# Reading a nanobody's interface with trigger factor

Our target is the FKBP-type PPIase domain of trigger factor from Thiobacillus denitrificans: GDLVKFDYQGTVDGAPFEGGRGEDFAAVIGEGRLLKDFEQALVGLKAGDSKGFDLTFPAEYAARELADKTAHFEVQVKEVQAPVLP

Our starting binder is a nanobody: EVQLVESGGGLVKPGGSLRLSCAASGFTFSNYIMAWFRQAPGKEREFVSAIYSGGSTNYADSVKGRFTISRDNAKNSLYLQMNSLRAEDTAVYYCAAMGVIMDDLGDPENYQYWGQGTLVTVSS

This is the structural model for those sequences.
Amino acid sequence: GDLVKFDYQGTVDGAPFEGGRGEDFAAVIGEGRLLKDFEQALVGLKAGDSKGFDLTFPAEYAARELADKTAHFEVQVKEVQAPVLP
Amino acid sequence: EVQLVESGGGLVKPGGSLRLSCAASGFTFSNYIMAWFRQAPGKEREFVSAIYSGGSTNYADSVKGRFTISRDNAKNSLYLQMNSLRAEDTAVYYCAAMGVIMDDLGDPENYQYWGQGTLVTVSS
Repeated sequence: GDLVKFDYQGTVDGAPFEGGRGEDFAAVIGEGRLLKDFEQALVGLKAGDSKGFDLTFPAEYAARELADKTAHFEVQVKEVQAPVLP
Repeated sequence: EVQLVESGGGLVKPGGSLRLSCAASGFTFSNYIMAWFRQAPGKEREFVSAIYSGGSTNYADSVKGRFTISRDNAKNSLYLQMNSLRAEDTAVYYCAAMGVIMDDLGDPENYQYWGQGTLVTVSS
């Protein structure tokens, strides 16, 4: 449920790809909005943490240049905020 | 500071054409999936089209064959060519940006940055 703010950088076969970098990105963990492997990699991270992990894009991913490819992502967590509950 | 600024909206008769533009600043444009959404009065925002950094495109069924999305990464600009316009195309059109790490192009909640919108009215 936490809101995580982070940067990310992706590579395929050791090379950066277009669209593979994001800056000041924000997502709520557990809402299912991220690709599953990316969301799982953010679980438990805190501000200042870095993590590298691999992610395989779904075979039916709409950008065919990425579909079924495995990318390596490096993530840098900048902020973690607890959810605002009703 | 991130800004997305739409332009090109206006009043057009059914069967006519308009070209929308979105000027982007404050972020690395080529790192984002760019999309158009629209919101008609009294309705929720709906997905119109998206274009990936590498050029792959996606369209809502209601606009396929009539609308063409394009981008110019050198000019930090997104475009929507709208042809054969119909009354049901009347809406405020929004430019939006999201990362490749999100899993649903059609969900407005997945988009990190939004423009203020430009009004398109299709009427006799």

The target's site includes a hydrophobic pocket lined by F6, Y8, F25, L34 and F38, with R33 at its rim and a loop running from Y61 to L66 nearby. The binder's CDR3 reaches into the pocket, while its CDR2 faces that loop. Numbering is sequential along each chain and follows no antibody scheme.

Every structure here is computed, and so is every verdict on binding; nothing is measured. Each design mutates the baseline, the best design so far, and its mutations are carried forward only if it does better.

## CDR2 and the target's 61–66 loop

Does Y to F at position 52, with G to A at position 99, strengthen or weaken the complex? It is predicted to strengthen it, and both mutations enter the baseline. F52 lies against the target's Y61, A62 and A63 as tyrosine does, while A99 reaches the target's F25, which glycine only grazes. Losing a hydroxyl and adding a methyl may both suit these nonpolar surfaces, but we cannot divide the credit.

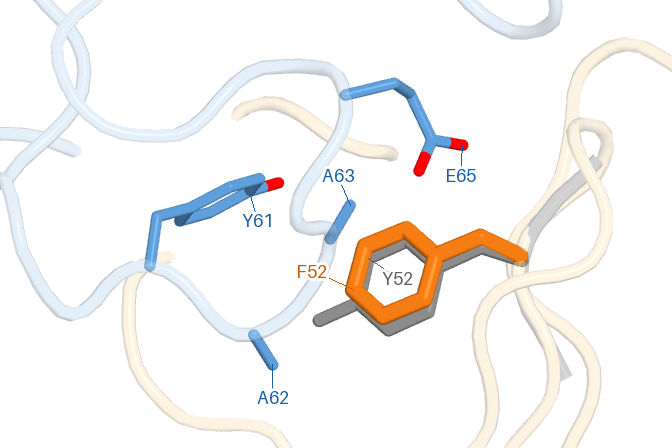
Y to F at position 52, with the old side chain gray, the new one orange, and the target's Y61, A62, A63 and E65 blue. Throughout, dashed lines are the polar contacts of just the one model drawn; the text counts only contacts that most of the models share.

If the binder carries F to Y at position 52 and S to N at position 56, does binding get stronger? No, it is predicted to weaken. The ring keeps its partners, and N56 still hydrogen-bonds to the target's E65, but serine's bond to the target's R64 backbone disappears. The longer amide may fit this loop less neatly.

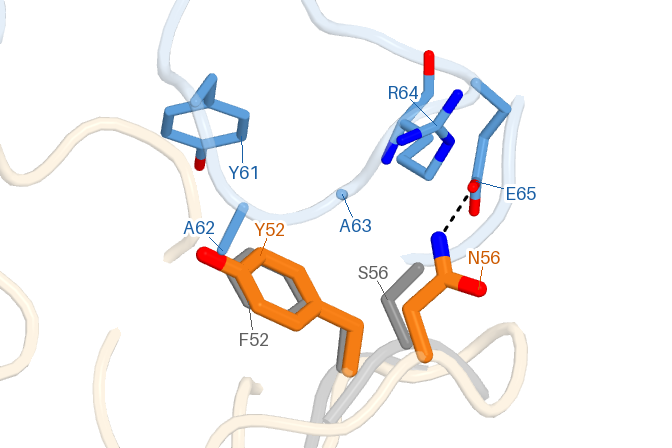
F to Y at position 52 and S to N at position 56, beside the target's Y61 through E65.

Where do we place F to Q at position 52 with S to M at position 56: stronger, weaker or unchanged? Far weaker, by prediction. Q52 bonds to the target's A62 backbone but leaves Y61. M56 rests on the target's R64 and cannot replace serine's hydrogen bonds. Polar and nonpolar groups have effectively traded places, probably to the loop's disadvantage.

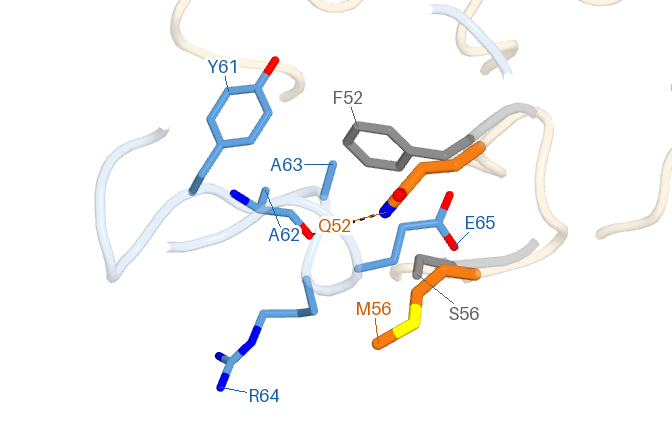
F to Q at position 52 and S to M at position 56, beside the target's Y61 through E65.

Does G to Y at position 54, with N to L at position 58, give the target a stronger partner? No, a weaker one is predicted. Y54 gains contact with the target's E65 and L66, and position 58 stays peripheral, while the binder's L105 slips off the target's A62. Added bulk may disturb contacts elsewhere.

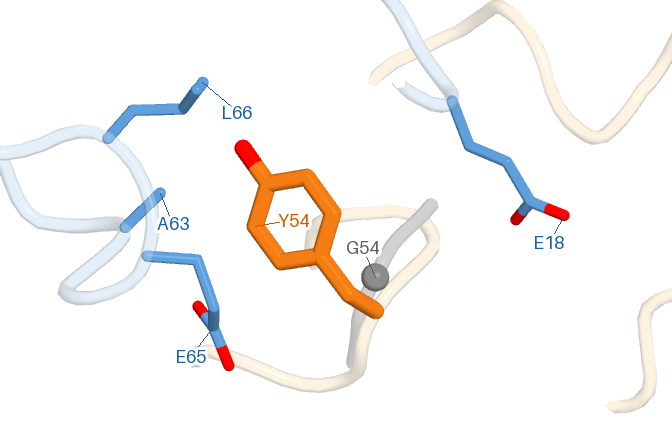
G to Y at position 54, near the target's E18, A63, E65 and L66.

What happens to the interaction with F to K at position 52 and D to Y at position 107? It is predicted to loosen greatly. No reliable arrangement emerges, so we cannot read the new contacts. Plausibly, lysine suits the ring's nonpolar patch poorly, and tyrosine cannot keep D107's salt bridge to the target's R33.

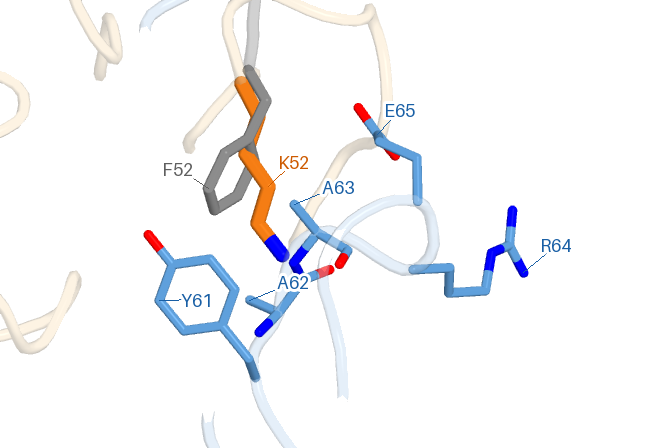
F to K at position 52, with the variant laid onto the earlier design's pose beside the target's Y61 through E65.

## The pocket and its neighboring surfaces

Is the complex stronger or weaker with I to M at position 101 and M to Y at position 102? Stronger, by prediction, and this becomes the baseline. M101 keeps the target's F6, Y8, F25 and F38 and the backbone bond to L35, though it leaves L34 and F73. Y102 takes over methionine's contacts with the target's F25, R33 and L34, and the binder's Y32 also reaches F25. A flexible chain inside and a ring at the rim may complement each other.

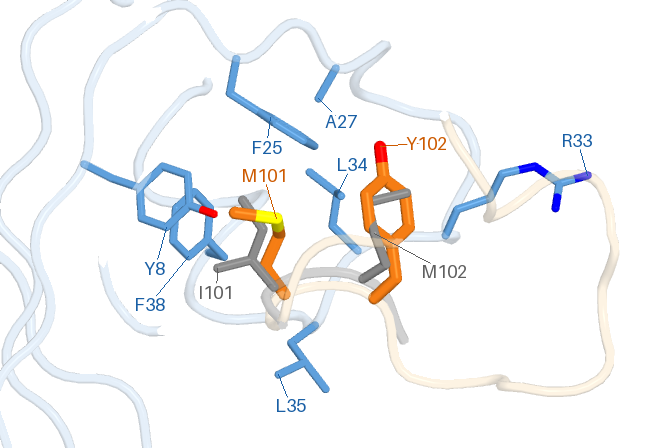
I to M at position 101 and M to Y at position 102, among the target's Y8, F25, R33, L34 and F38.

Would S to T at position 56 and Y to S at position 102 improve binding? No, predicted binding falls sharply. The binder cannot be placed with confidence. We can only infer that serine is too small to cover the target's F25, R33 and L34 as tyrosine does; threonine's share is unknown.

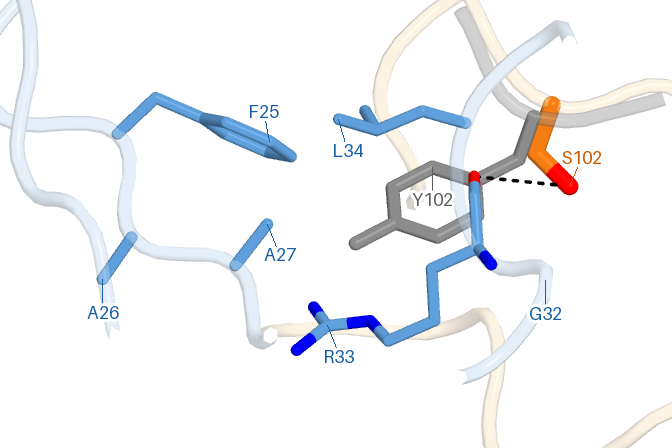
Y to S at position 102, near the target's F25, R33 and L34.

Stronger, weaker or unchanged: which describes F to I at position 52 with N to T at position 58? Much weaker, in the model. I52 touches the target's A63 and E65 but abandons Y61 and A62. Although T58 picks up A62, a branched chain seems a poor substitute for the flat ring.

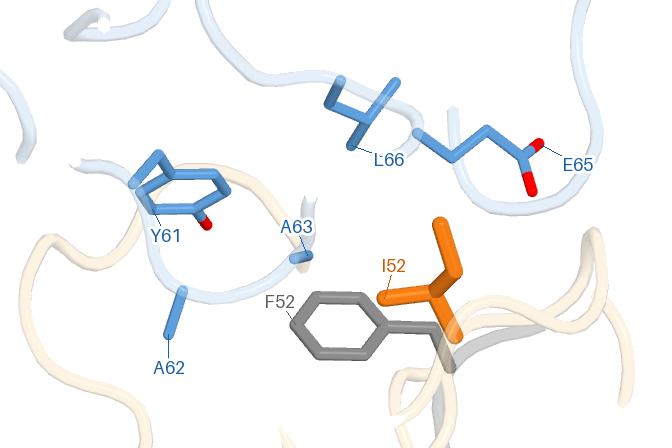
F to I at position 52, beside the target's Y61, A62, A63 and E65.

Do S to Q at position 56 and Y to M at position 102 make a stronger partner than the baseline? No, the computed partner is weaker. Q56 loses the hydrogen bonds to the target's R64 and E65, and the binder's M102 and Y32 both miss the target's F25. Either loss could matter.

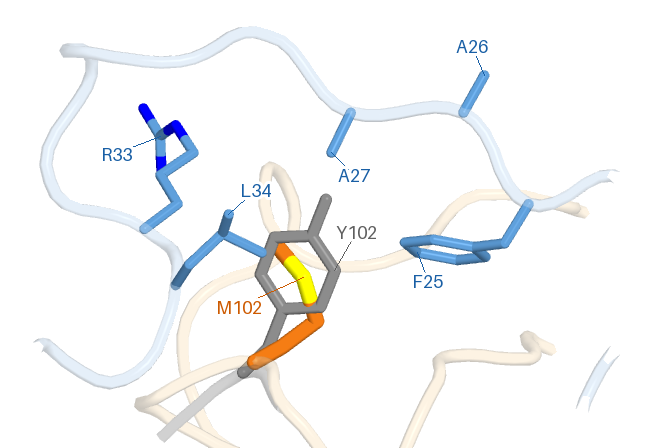
Y to M at position 102, near the target's F25, R33 and L34.

What do F to H at position 52 and M to I at position 101 do to the interaction? They loosen it greatly in the prediction. I101 still occupies the pocket, but H52 keeps only the target's A63, losing Y61 and A62. The smaller, more polar ring may cover that patch poorly.

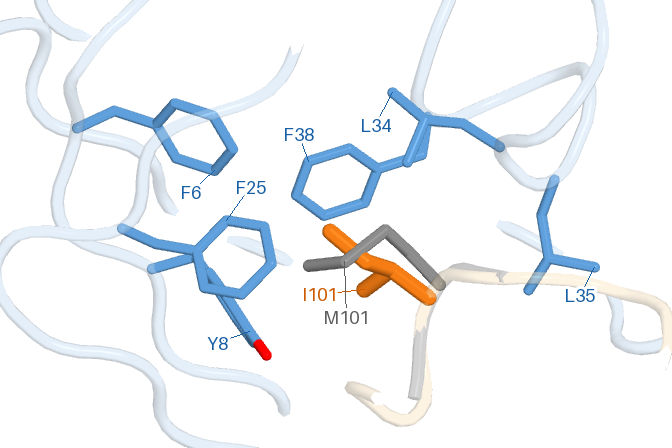
M to I at position 101, among the target's F6, Y8, F25, L34 and F38.

Does A to G at position 99, with M to I at position 101, strengthen or weaken the complex? It is expected to weaken it. G99 merely brushes the target's F25, and I101 trades F25 for the target's L34. Both changes point toward F25 as a surface worth covering.

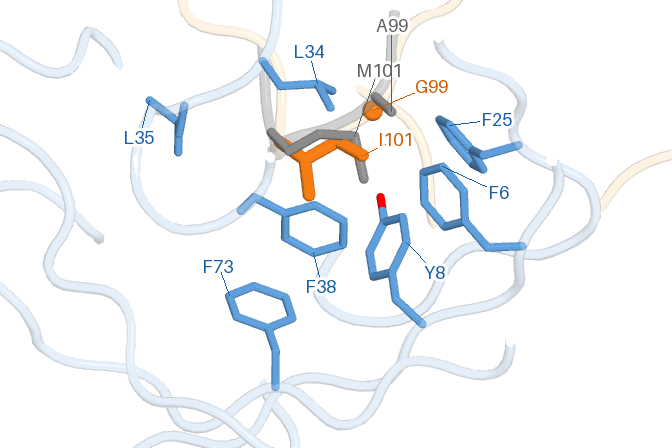
A to G at position 99 and M to I at position 101, near the target's Y8, F25 and L34.

With A to F at position 99 and V to W at position 100, would binding get stronger? No, it is predicted to weaken greatly. F99 adds the target's F6 and Y8, and W100 bonds to the target's Y8 and G19. Yet the binder's M101 loses F25, its N31 stops resting on R21, and its S53 leaves E18. The large rings may displace their neighbors.

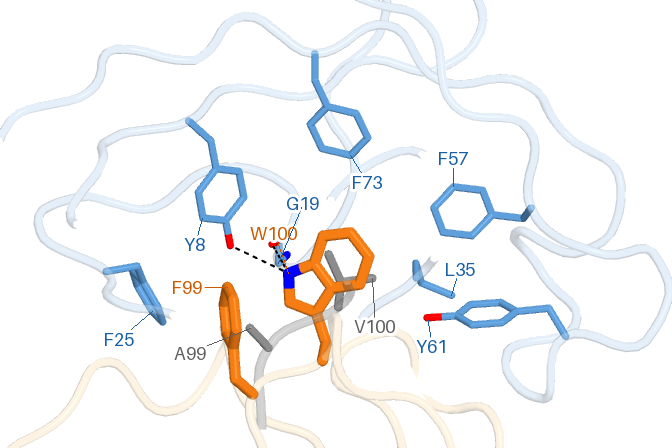
A to F at position 99 and V to W at position 100, among the target's Y8, G19, F25, F57 and F73.

How should we class A to I at position 99 with D to Q at position 107? As a far weaker predicted binder. I99 adds the target's Y8, but the binder's Y32 and V100 lose the target's F25 and F57, respectively. Neutral Q107 gives up the salt bridge to the target's R33, and the binder's E109 loses its own. Crowding and lost charge pairing are both plausible causes.

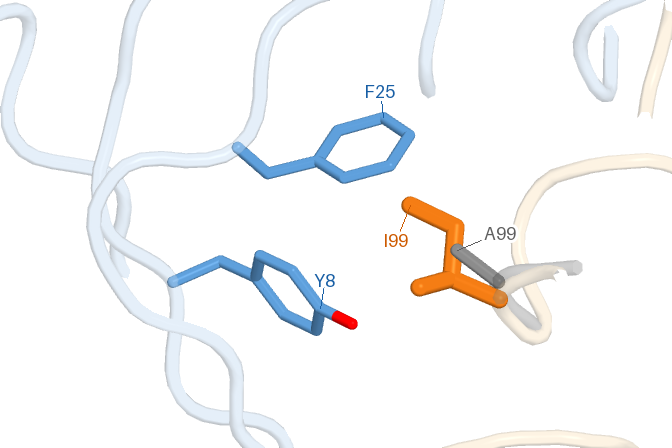
A to I at position 99, beside the target's Y8 and F25.

Does the target gain a stronger partner from G to Y at position 54 and G to D at position 55? No, a weaker one, as modelled. Y54 finds no lasting contact, and D55's backbone bonds to the target's R64, while the binder's F52 leaves the target's Y61 and A62. The glycines hardly touch the target, so their value may lie in shaping CDR2.

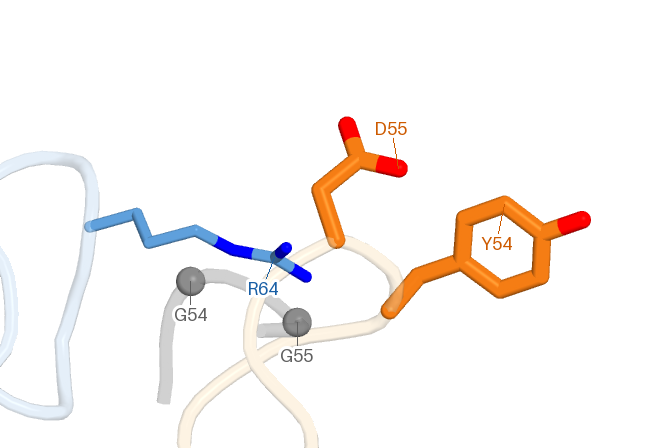
G to Y at position 54 and G to D at position 55, with the old binder laid onto the new pose near the target's R64.

How does the interaction respond to I to Y at position 33 and M to F at position 101? It is predicted to loosen markedly. F101 keeps methionine's pocket contacts and adds the target's L34. Y33, unlike isoleucine, settles on the target's A62 and A63, while the binder's F52 loses Y61 and A62. Y33 and F52 may be competing for that loop.

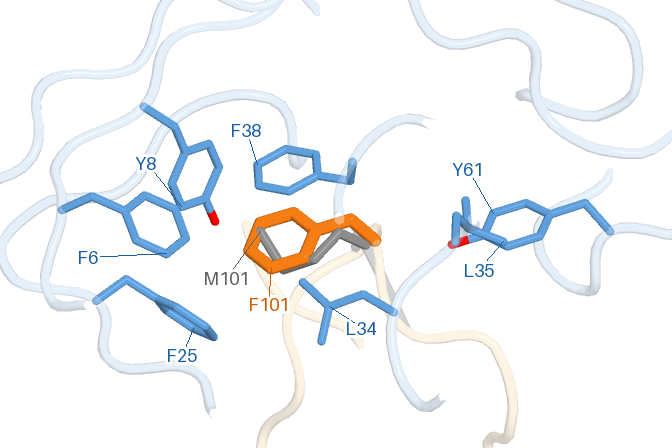
M to F at position 101, among the target's F6, Y8, F25, L34 and F38.

Do M to W at position 101 and E to D at position 109 strengthen or weaken the complex? They weaken it greatly, by prediction. D109 keeps the salt bridge to the target's R33. W101 adds the target's L34, but the binder's Y102 loses the target's F25, suggesting that bulk inside the pocket disturbs the rim.

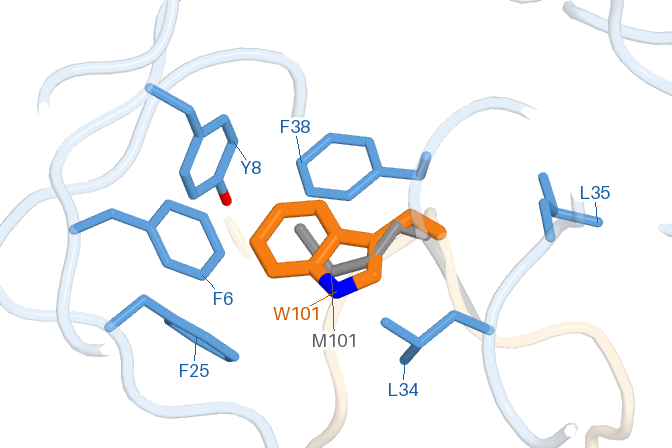
M to W at position 101, among the target's F6, Y8, F25, L34 and F38.

## The edges of the interface

If we make D to P at position 103 and L to I at position 105, does binding get stronger? Yes, it is predicted to, and the baseline takes both mutations. P103 adds the target's L34 to aspartate's contact with L35, while I105 keeps leucine's contact with the target's A62. Proline may suit those leucines better than a charge does, and may stiffen CDR3, though its effect is not isolated.

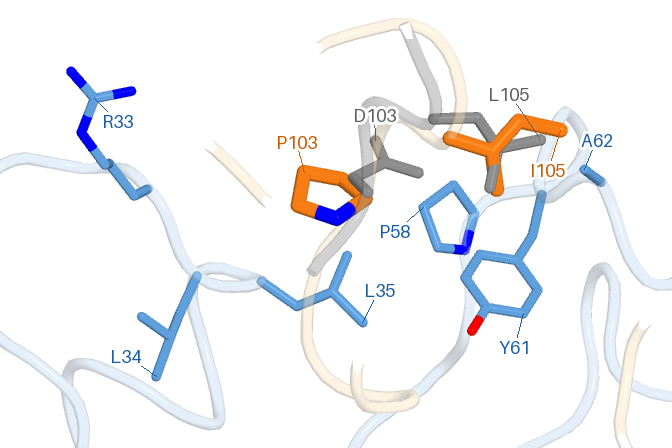
D to P at position 103 and L to I at position 105, near the target's L34, L35 and A62.

Is a design with S to G at position 30 and G to H at position 54 stronger, weaker or the same? Weaker, in the prediction. Position 30 remains marginal. H54 reaches the target's E18 and bonds to E65, but the binder's S56 loses the target's A63. The contacts do not clearly explain this result.

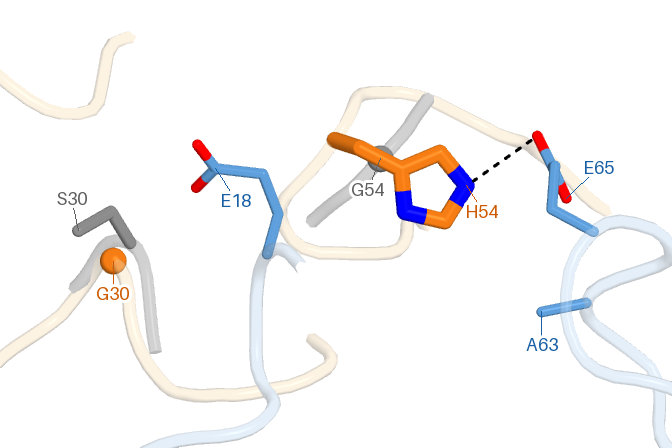
S to G at position 30 and G to H at position 54, with the target's E18, A63 and E65.

Can F to W at position 52, with E to Q at position 109, give the target a stronger partner? No, a weaker one is expected. W52 keeps the target's A62 and A63 but misses Y61, and Q109 offers the target's R33 a hydrogen bond in place of a salt bridge. Either change may contribute.

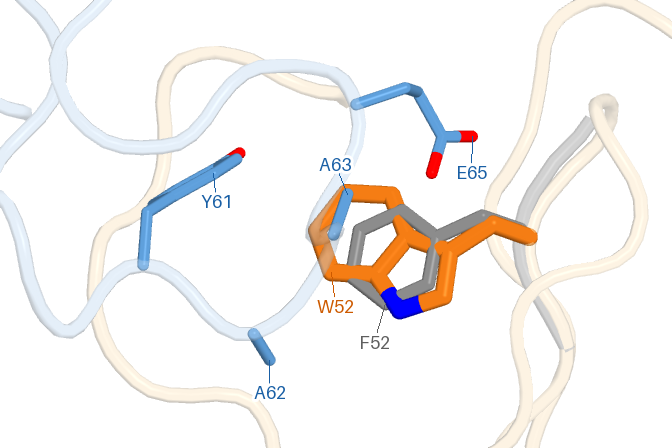
F to W at position 52, beside the target's Y61, A62, A63 and E65.

## The whole interface

The best design overall is the baseline we now hold: EVQLVESGGGLVKPGGSLRLSCAASGFTFSNYIMAWFRQAPGKEREFVSAIFSGGSTNYADSVKGRFTISRDNAKNSLYLQMNSLRAEDTAVYYCAAMAVMYPDIGDPENYQYWGQGTLVTVSS

It carries F52, A99, M101, Y102, P103 and I105. It is predicted to bind far better than the starting nanobody, with moderate confidence in the modelled interface.

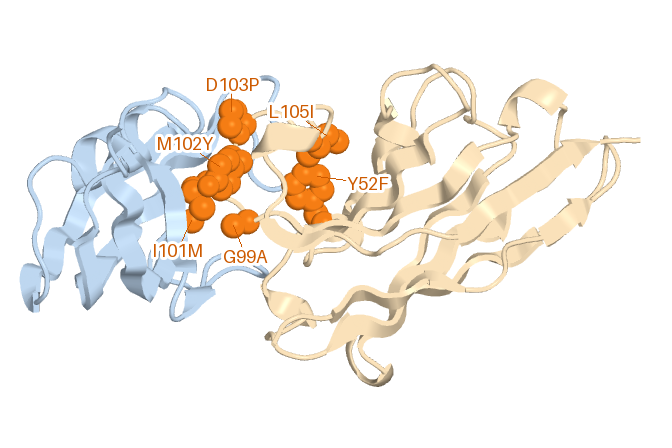
The final complex, with the target pale blue, the binder pale orange, and side chains that differ from the start as orange spheres.

So what does this target want from a binder? Because the mutations come in pairs, each preference is an inference. In CDR3, the predictions favor flexible, nonpolar M101 in the pocket, compact A99 and V100 beside it, and aromatic Y102 across the target's F25, R33 and L34. They also favor nonpolar P103 and I105 at the edge, and an acidic partner for the target's R33. In CDR2, they favor F52 against the target's Y61 to A63, small, hydrogen-bonding S56, and glycines at positions 54 and 55.

The predictions disfavor large rings at binder positions 99 to 101, replacements for F52 or S56, and added bulk that gains a contact while pushing established neighbors off theirs.